# Tuning a minibinder against a plasmid maintenance toxin

The target was a plasmid maintenance toxin/cell growth inhibitor from Glomeromycetes.

Target sequence: MNKLSSRLKKGSWSLSKAPVLRSSILFPNGFPQKGEIYQINFSPSRGKEIKEIHPGLVVSNNIQNEYGHYVIVAPITSTLKRERLFELIISPSFKNGLEKRSKILLNQIRSIDKRRLAKYLGQVEPEVMFEVRKKIDLVLD

Starting binder: SLSELFRDPAAALAFIEGLRRFVERSGGDPEALRLLEFFKEYVEKIAAAGVAGEPDSVEDLKILYRKFQIRVRRAERRRRAQ

In silico complex, binder last:
Amino acid sequence: MNKLSSRLKKGSWSLSKAPVLRSSILFPNGFPQKGEIYQINFSPSRGKEIKEIHPGLVVSNNIQNEYGHYVIVAPITSTLKRERLFELIISPSFKNGLEKRSKILLNQIRSIDKRRLAKYLGQVEPEVMFEVRKKIDLVLD
Amino acid sequence: SLSELFRDPAAALAFIEGLRRFVERSGGDPEALRLLEFFKEYVEKIAAAGVAGEPDSVEDLKILYRKFQIRVRRAERRRRAQ
């Protein structure tokens, strides 16, 4: 009894070493990079409500991604339907971390706070980013 | 009809080629020519995917044609303003 109670001193716990580990866990490359896919919390809700979490593709340039507070993302959703003009179908792969046939919604790009990037999933294949850029250009002009 | 034309990839590609020749004779606006190349590639993509003739495919091709018309009119206005 006395030995166990003497081990449970309040306030004897040392300070956390989380800062270094946190950076590595959230952003494997130090910051969210163009072409990376994250689970993103799109919900404006408080933490008690079920949040709307969807994959999203980082489409902003790496200067904005490293130094800005925001990134521009295209939402990703699973689909059984064919690719429309402002969409791009992407198949799941080990590299991109998607689990289902999905579409990238290039007419729904939006700015989000980096803190809404919850979990790294992977990165798209280089040929996908080429097609993404072509479709973003088509959306914007 | 334009819908009938866009249901057939070969007809759509021939139509796009005619549009390219029109643009080249009308000053060769680079923005219009780049859109027609994307338009051609998109017809080839929907044909390769086996979805040519579907209503959604026809609608997407009509959107591309409307964007082309806007670019041609924009280029014409720029030439007249010079």

All structures and effects on binding described here were computed, and none was measured.

## Mutant 1

V51T+E59K+I63T+R71Q in the binder was expected to lower affinity for the target. In the starting design, the binder's Val51 lay against target Arg82. On binder helix 4, Glu59 grazed target Arg84, Ile63 rested on target Leu85, and Arg71 formed a salt bridge with target Asp141. The mutant could not be placed reliably, so no new contacts could explain the loss. The starting design remained the running best.

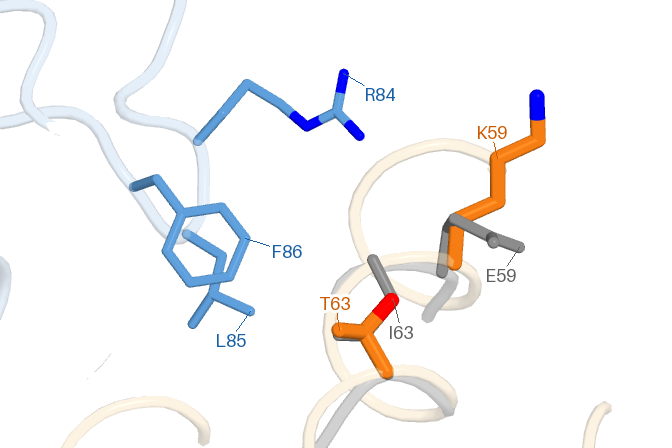
I63T and E59K near target Arg84, Leu85 and Phe86, with old side chains gray, new ones orange and target residues blue. Each close-up shows one of several predicted models, with close polar atoms joined by dashes; a bond that most other predictions lack is treated as absent in the text.

## Mutant 2

With the running best as the baseline, K45L+S57F+D60E lowered predicted affinity. The binder's Leu45 replaced a salt bridge to target Glu83 with packing, and Phe57 did the same to a hydrogen bond with target Arg82.

Binder Glu60 still hydrogen-bonded to the backbone of target Leu85 but lacked aspartate's salt bridges to target Arg82 and Arg84, perhaps because the extra carbon misplaced its charge. A new salt bridge from binder Glu54 to target Arg82 did not make up the difference.

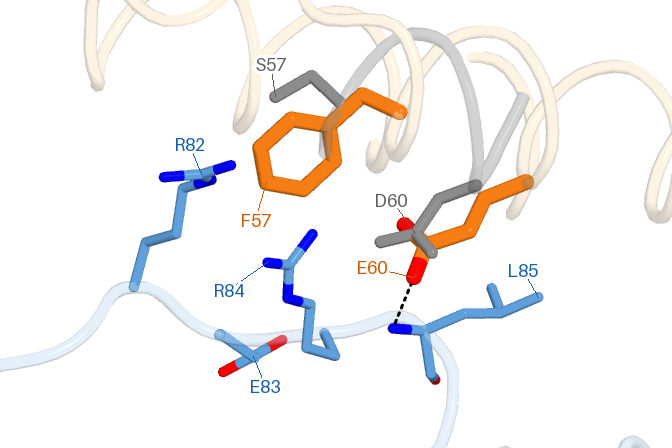
D60E and S57F beside target residues Arg82 to Leu85.

## Mutant 3

The V23A+A52G mutant's engagement with the target likely intensified, according to the prediction. Neither binder position 23, in helix 2, nor position 52, in a loop, touched the target consistently before or after, so the contacts did not explain the gain. This became the running best.

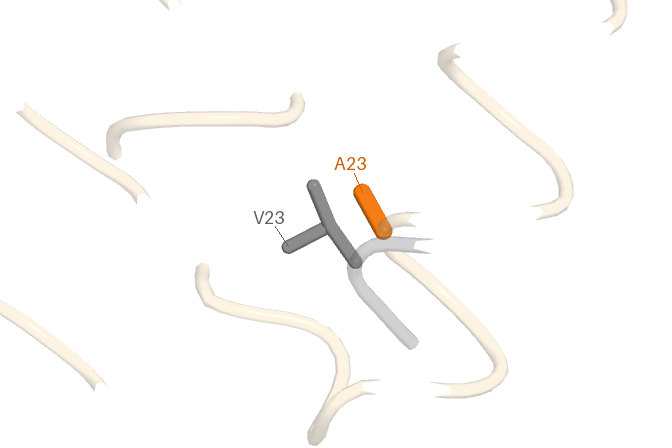
V23A, with no target residue near enough to draw.

## Mutant 4

Y42M+E59Y seemed to hurt modelled binding. Tyr42, on binder helix 3, had leaned on target Leu85 and hydrogen-bonded to its backbone. Methionine kept only the packing, and the binder's nearby Phe38 lost its hold on target Leu85 and Leu138. Binder Tyr59 only brushed target Arg84, as glutamate had. A flexible chain at position 42 may have supported this hydrophobic patch less well than a ring, though the substitution was not tested alone.

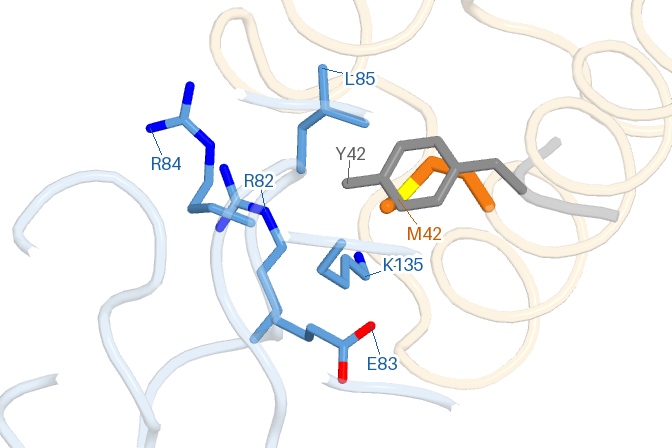
Y42M with target Arg82 to Leu85 and Lys135.

## Mutant 5

According to the prediction, Y42F+I46V+V51Q+D56Y made the binder much worse at holding the target. The binder's Asp56 had formed a salt bridge with target Arg84, whereas the bulky, neutral tyrosine only skimmed the target loop from Arg82 to Leu85. Binder Phe42, Val46 and Gln51 made no lasting contact, and the unchanged Ser57 and Asp60 lost their polar links to target Arg82. The grip on the loop loosened too broadly to blame any one substitution.

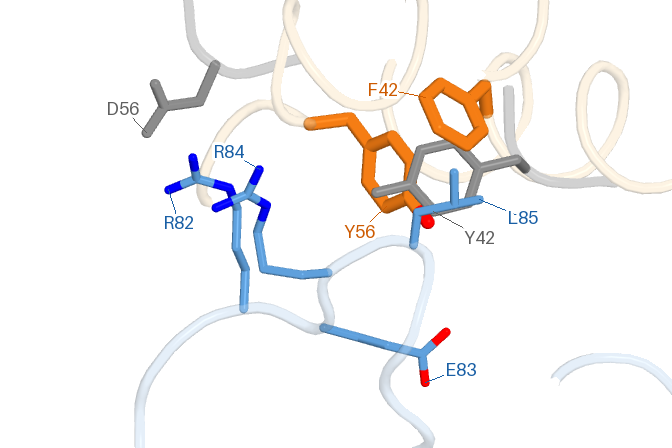
D56Y and Y42F near target Arg82 to Leu85, with the old binder superimposed on the new pose.

## Mutant 6

E41K+K45I in the binder was expected to reduce affinity. On binder helix 3, Glu41 had lightly touched target Lys134, and Lys45 had formed a salt bridge with target Glu83. Neither replacement kept a steady contact. Plausibly, the new lysine was repelled by target Lys134, while isoleucine gave up a charge pair and offered no packing in return.

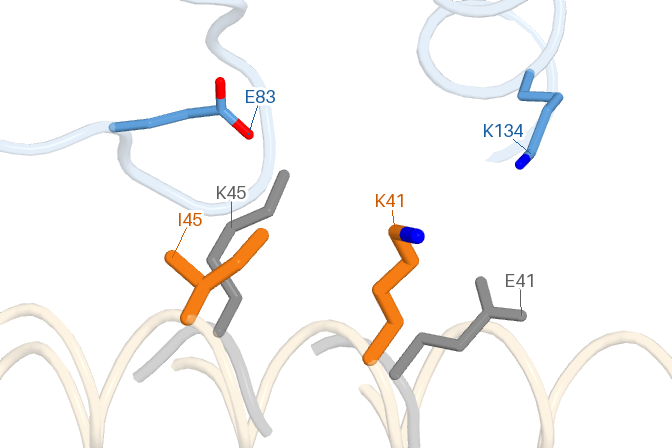
K45I and E41K with target Glu83 and Lys134.

## Mutant 7

Compared with the running best, E31D+Y42F+I46Q raised predicted affinity. The binder's Glu31 had sat near target Asp141, and the shorter aspartate no longer did, which may have eased repulsion between the acids. Binder Phe42 gave up tyrosine's hydrogen bond but nestled against target Arg84 and Leu85. Binder Gln46, like the isoleucine before it, only grazed target Arg82, and binder Arg71 lost its salt bridge to target Asp141.

Y42F had also appeared in mutant 5, where it made no lasting contact, so its fit seemed to depend on the accompanying substitutions. All three changes were carried forward.

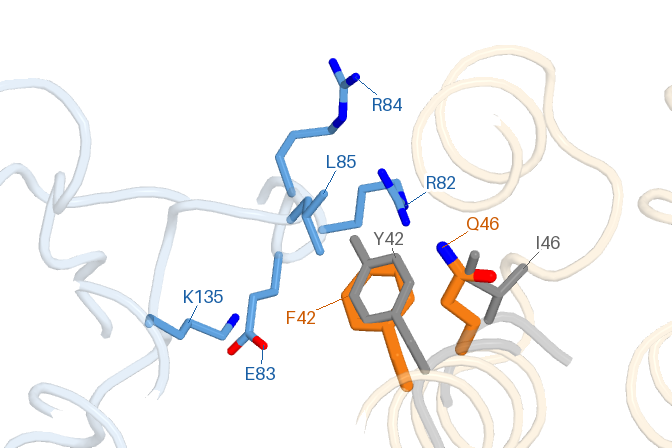
Y42F and I46Q alongside target Arg82 to Leu85 and Lys135.

## Mutant 8

The F38T+K45M+P55E+S57I mutant's modelled engagement with the target likely grew stronger. The binder's Phe38 had covered target Leu85, Lys134, Lys135 and Leu138, while the small threonine just reached Leu138. Binder Met45 traded a salt bridge for packing against target Glu83, and Ile57 traded a hydrogen bond for packing against target Arg82. Binder position 55 stayed out of contact.

Target Arg82 lost its contacts with binder Val51 and Asp60, apart from a light touch from Val51, but gained hydrogen bonds with binder Gln46 and the Gly50 backbone. Gln46 also bonded to the backbone of target Glu83. The binder may have settled more snugly around the target loop. This became the running best.

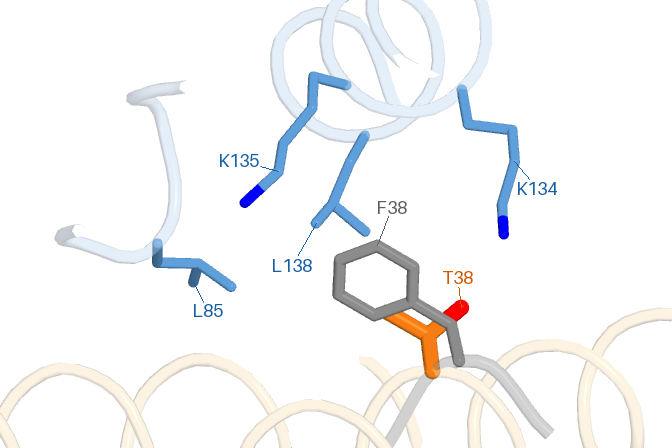
F38T facing target Leu85, Lys134, Lys135 and Leu138.

## Mutant 9

I63A+L64M+R71Y appeared to hurt predicted binding badly. Ile63 and Leu64 on binder helix 4 had both pressed against target Leu85, and binder Arg71 had hydrogen-bonded to the backbone of target Asp141. No trustworthy structure of the complex emerged, so damage to the hydrophobic seat for Leu85 was only a possible explanation.

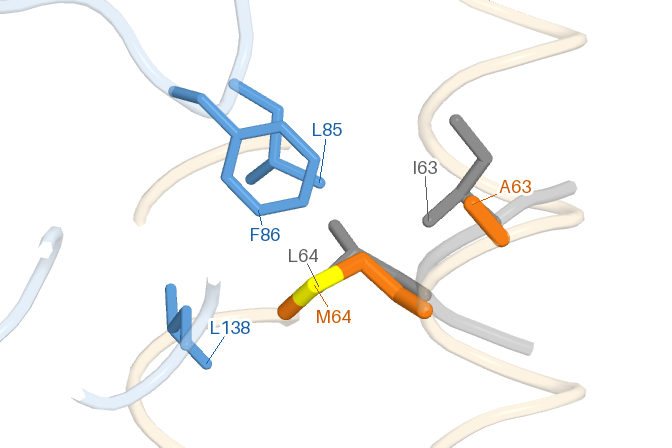
L64M and I63A near target Leu85, Phe86 and Leu138.

## Mutant 10

By the prediction, L35F+Q46R+D60L left the binder far less able to hold the target. The binder's Leu35 had been marginal, near target Leu138, but Gln46 had hydrogen-bonded to target Arg82 and Glu83, and binder Asp60 had secured target Arg84 and the Leu85 backbone. The mutant's placement was uncertain. In chemical terms, leucine could not reproduce aspartate's polar bonds, and the new arginine risked repelling target Arg82.

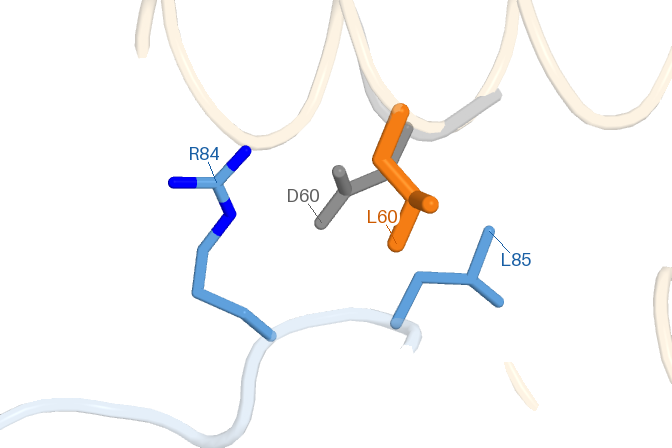
D60L beside target Arg84 and Leu85, with the mutant superimposed on the earlier design's pose.

## Mutant 11

M45N+V51Q+K67M+R71G in the binder was expected to lower affinity sharply. The binder's Lys67 had lain along target Phe86 and Leu138 while hydrogen-bonding to the backbone of target Leu138 and Asp141. Methionine touched Leu138 and Asp141 but had no amine to donate those bonds.

Binder Gly71 lost the link to target Asp141, binder Asn45 lost target Glu83, and position 51 remained peripheral. New contacts from binder Thr38 to target Leu138 and from binder Glu59 to target Arg84 did not compensate.

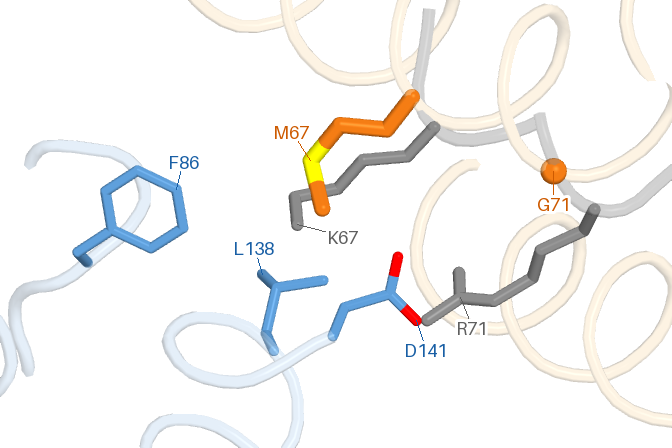
K67M and R71G with target Phe86, Leu138 and Asp141.

## Mutant 12

Against the running best, E41H+F42V+V51I+R71Q greatly reduced computed affinity. The binder's His41 lost the salt bridge to target Lys134, Val42 lost the ring's contact with target Arg84 and Leu85, and Gln71 let go of target Asp141. Binder Ile51 only brushed target Arg82, as valine had. The binder's unchanged Met45 and Gln46 also lost contacts, suggesting that much of helix 3 had disengaged.

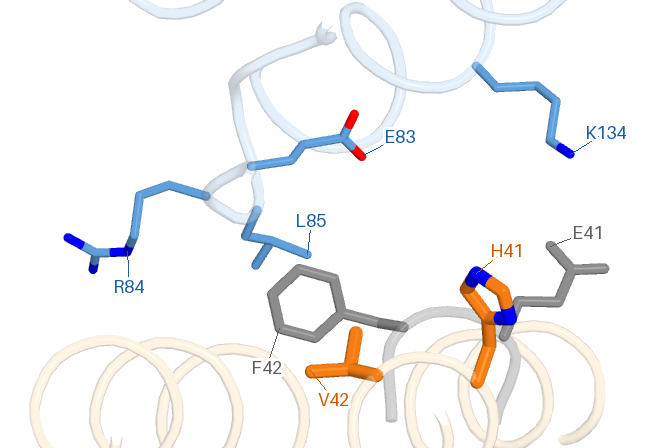
F42V and E41H near target Glu83, Arg84, Leu85 and Lys134.

## Mutant 13

The A49S+K67D mutant's engagement with the target was predicted to fade steeply. The binder's Ala49 had scarcely reached target Arg82, which made the loss of binder Lys67 the likelier cause. A short, negative aspartate could not donate lysine's hydrogen bonds and might have repelled target Asp141. This remained an inference, because the substitutions came together and the complex could not be modelled with confidence.

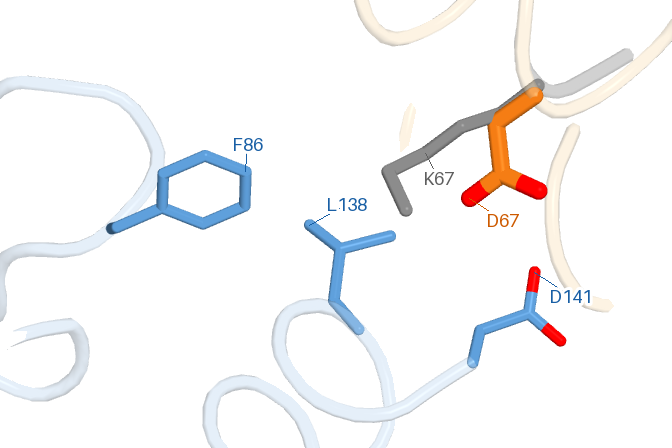
K67D beside target Phe86, Leu138 and Asp141.

## Mutant 14

E41N+D56L+I57V+D60H seemed very harmful to modelled binding. The binder's Glu41 had paired with target Lys134, and its Asp56 and Asp60 with target Arg84, while binder Ile57 had rested against target Arg82. No dependable pose was found, but removing these acids probably spoiled the charge match with the target's basic side chains.

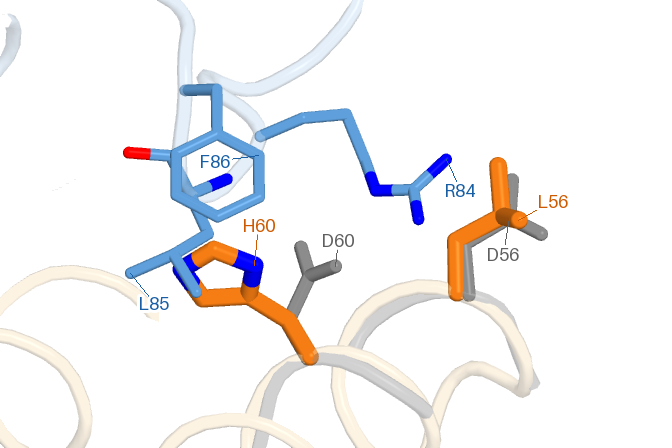
D60H and D56L near target Arg84, Leu85 and Phe86, with the mutant placed on the earlier design's pose.

## Mutant 15

According to the prediction, G52K+D60G+L64P+K67R made the binder far worse at holding the target. The binder's Gly52 backbone had bonded to target Arg82, its Asp60 and Leu64 had met target Leu85, and its Lys67 had tied down the target's C-terminal end. The new binding arrangement was unresolved. Besides removing useful side chains, glycine and proline may have destabilized binder helix 4.

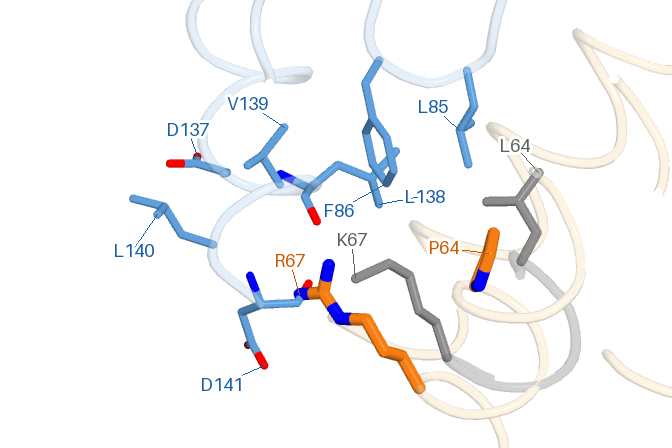
K67R and L64P near target Leu85, Phe86 and Asp137 to Asp141, with the mutant overlaid on the earlier design's pose.

## Mutant 16

G50L+V51I+G52K+D56L in the binder was expected to weaken affinity. The binder's Gly50 and Gly52 had offered backbone hydrogen bonds to target Arg82, but the substituted positions 50 to 52 made no stable contact. Glycine's conformational freedom may have let the loop turn toward that arginine.

Binder Leu56 lost the salt bridge to target Arg84, and binder Met45 and Gln46 released target Glu83. The binder's Glu54 and Glu55 picked up target Arg82, and its Ile57 reached target Arg84, but the rearrangement fell short.

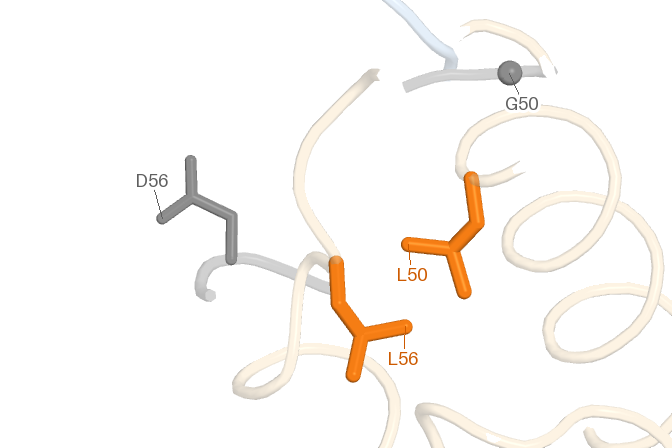
D56L and G50L, with the old binder overlaid on the new pose and no target residue near enough to draw.

## Mutant 17

Relative to the running best, A49Y+D60E+I63L+L64V lowered predicted affinity by a wide margin. The binder's Asp60, Ile63 and Leu64 had all met target Leu85, while its Ala49 had sat at the edge of target Arg82. The mutant had no reliable placement. The helix 4 substitutions preserved charge or hydrophobicity, hinting that exact shape mattered, although the bulky tyrosine could also have been responsible.

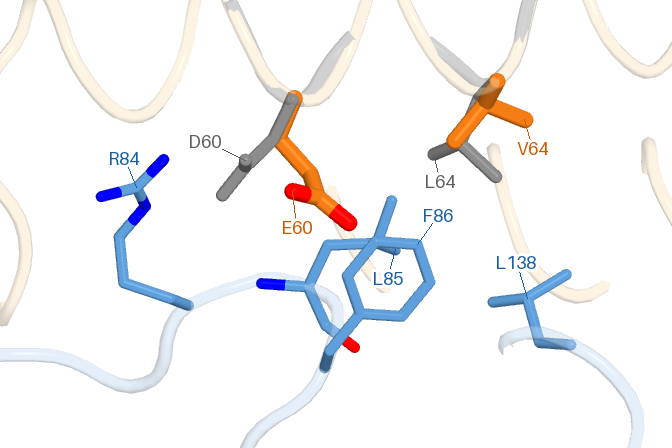
D60E and L64V near target Arg84, Leu85, Phe86 and Leu138, with the mutant set on the earlier design's pose.

## The final design

The overall best was mutant 8, which carried V23A+E31D+F38T+Y42F+K45M+I46Q+A52G+P55E+S57I. It was predicted to bind far better than the starting design, with a confidently modelled interface.

Final binder: SLSELFRDPAAALAFIEGLRRFAERSGGDPDALRLLETFKEFVEMQAAAGVGGEEDIVEDLKILYRKFQIRVRRAERRRRAQ

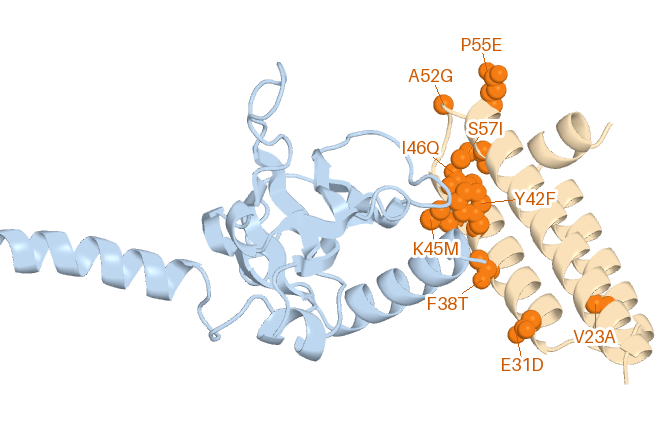
The final complex, with the target pale blue, the binder pale orange and side chains that differ from the start as orange spheres.

## What this target wants from a binder

The predictions favored a close fit around the target loop from Arg82 to Phe86. Target Leu85 was best served by hydrophobic Phe42, Ile63 and Leu64 in the binder, and target Arg84 by the binder's short acids Asp56 and Asp60. Target Arg82 took hydrogen bonding from binder Gln46 and the backbones of Gly50 and Gly52, plus packing from Ile57, while binder Met45 lay against target Glu83.

Toward the target's C-terminus, the favored design used an acid at binder position 41 for target Lys134, a lysine at 67 for the backbone of target Leu138 and Asp141, and arginines at 71 and 74 for Asp141. A large ring at binder position 38 and a hydroxyl at 42 appeared dispensable.

The predictions disfavored every mutant that replaced binder Glu41, Asp56, Asp60, Ile63, Leu64, Lys67 or Arg71, removed the ring at 42, or swapped the loop glycines for large residues. Because substitutions always came in groups, these preferences applied most firmly to the combinations tested.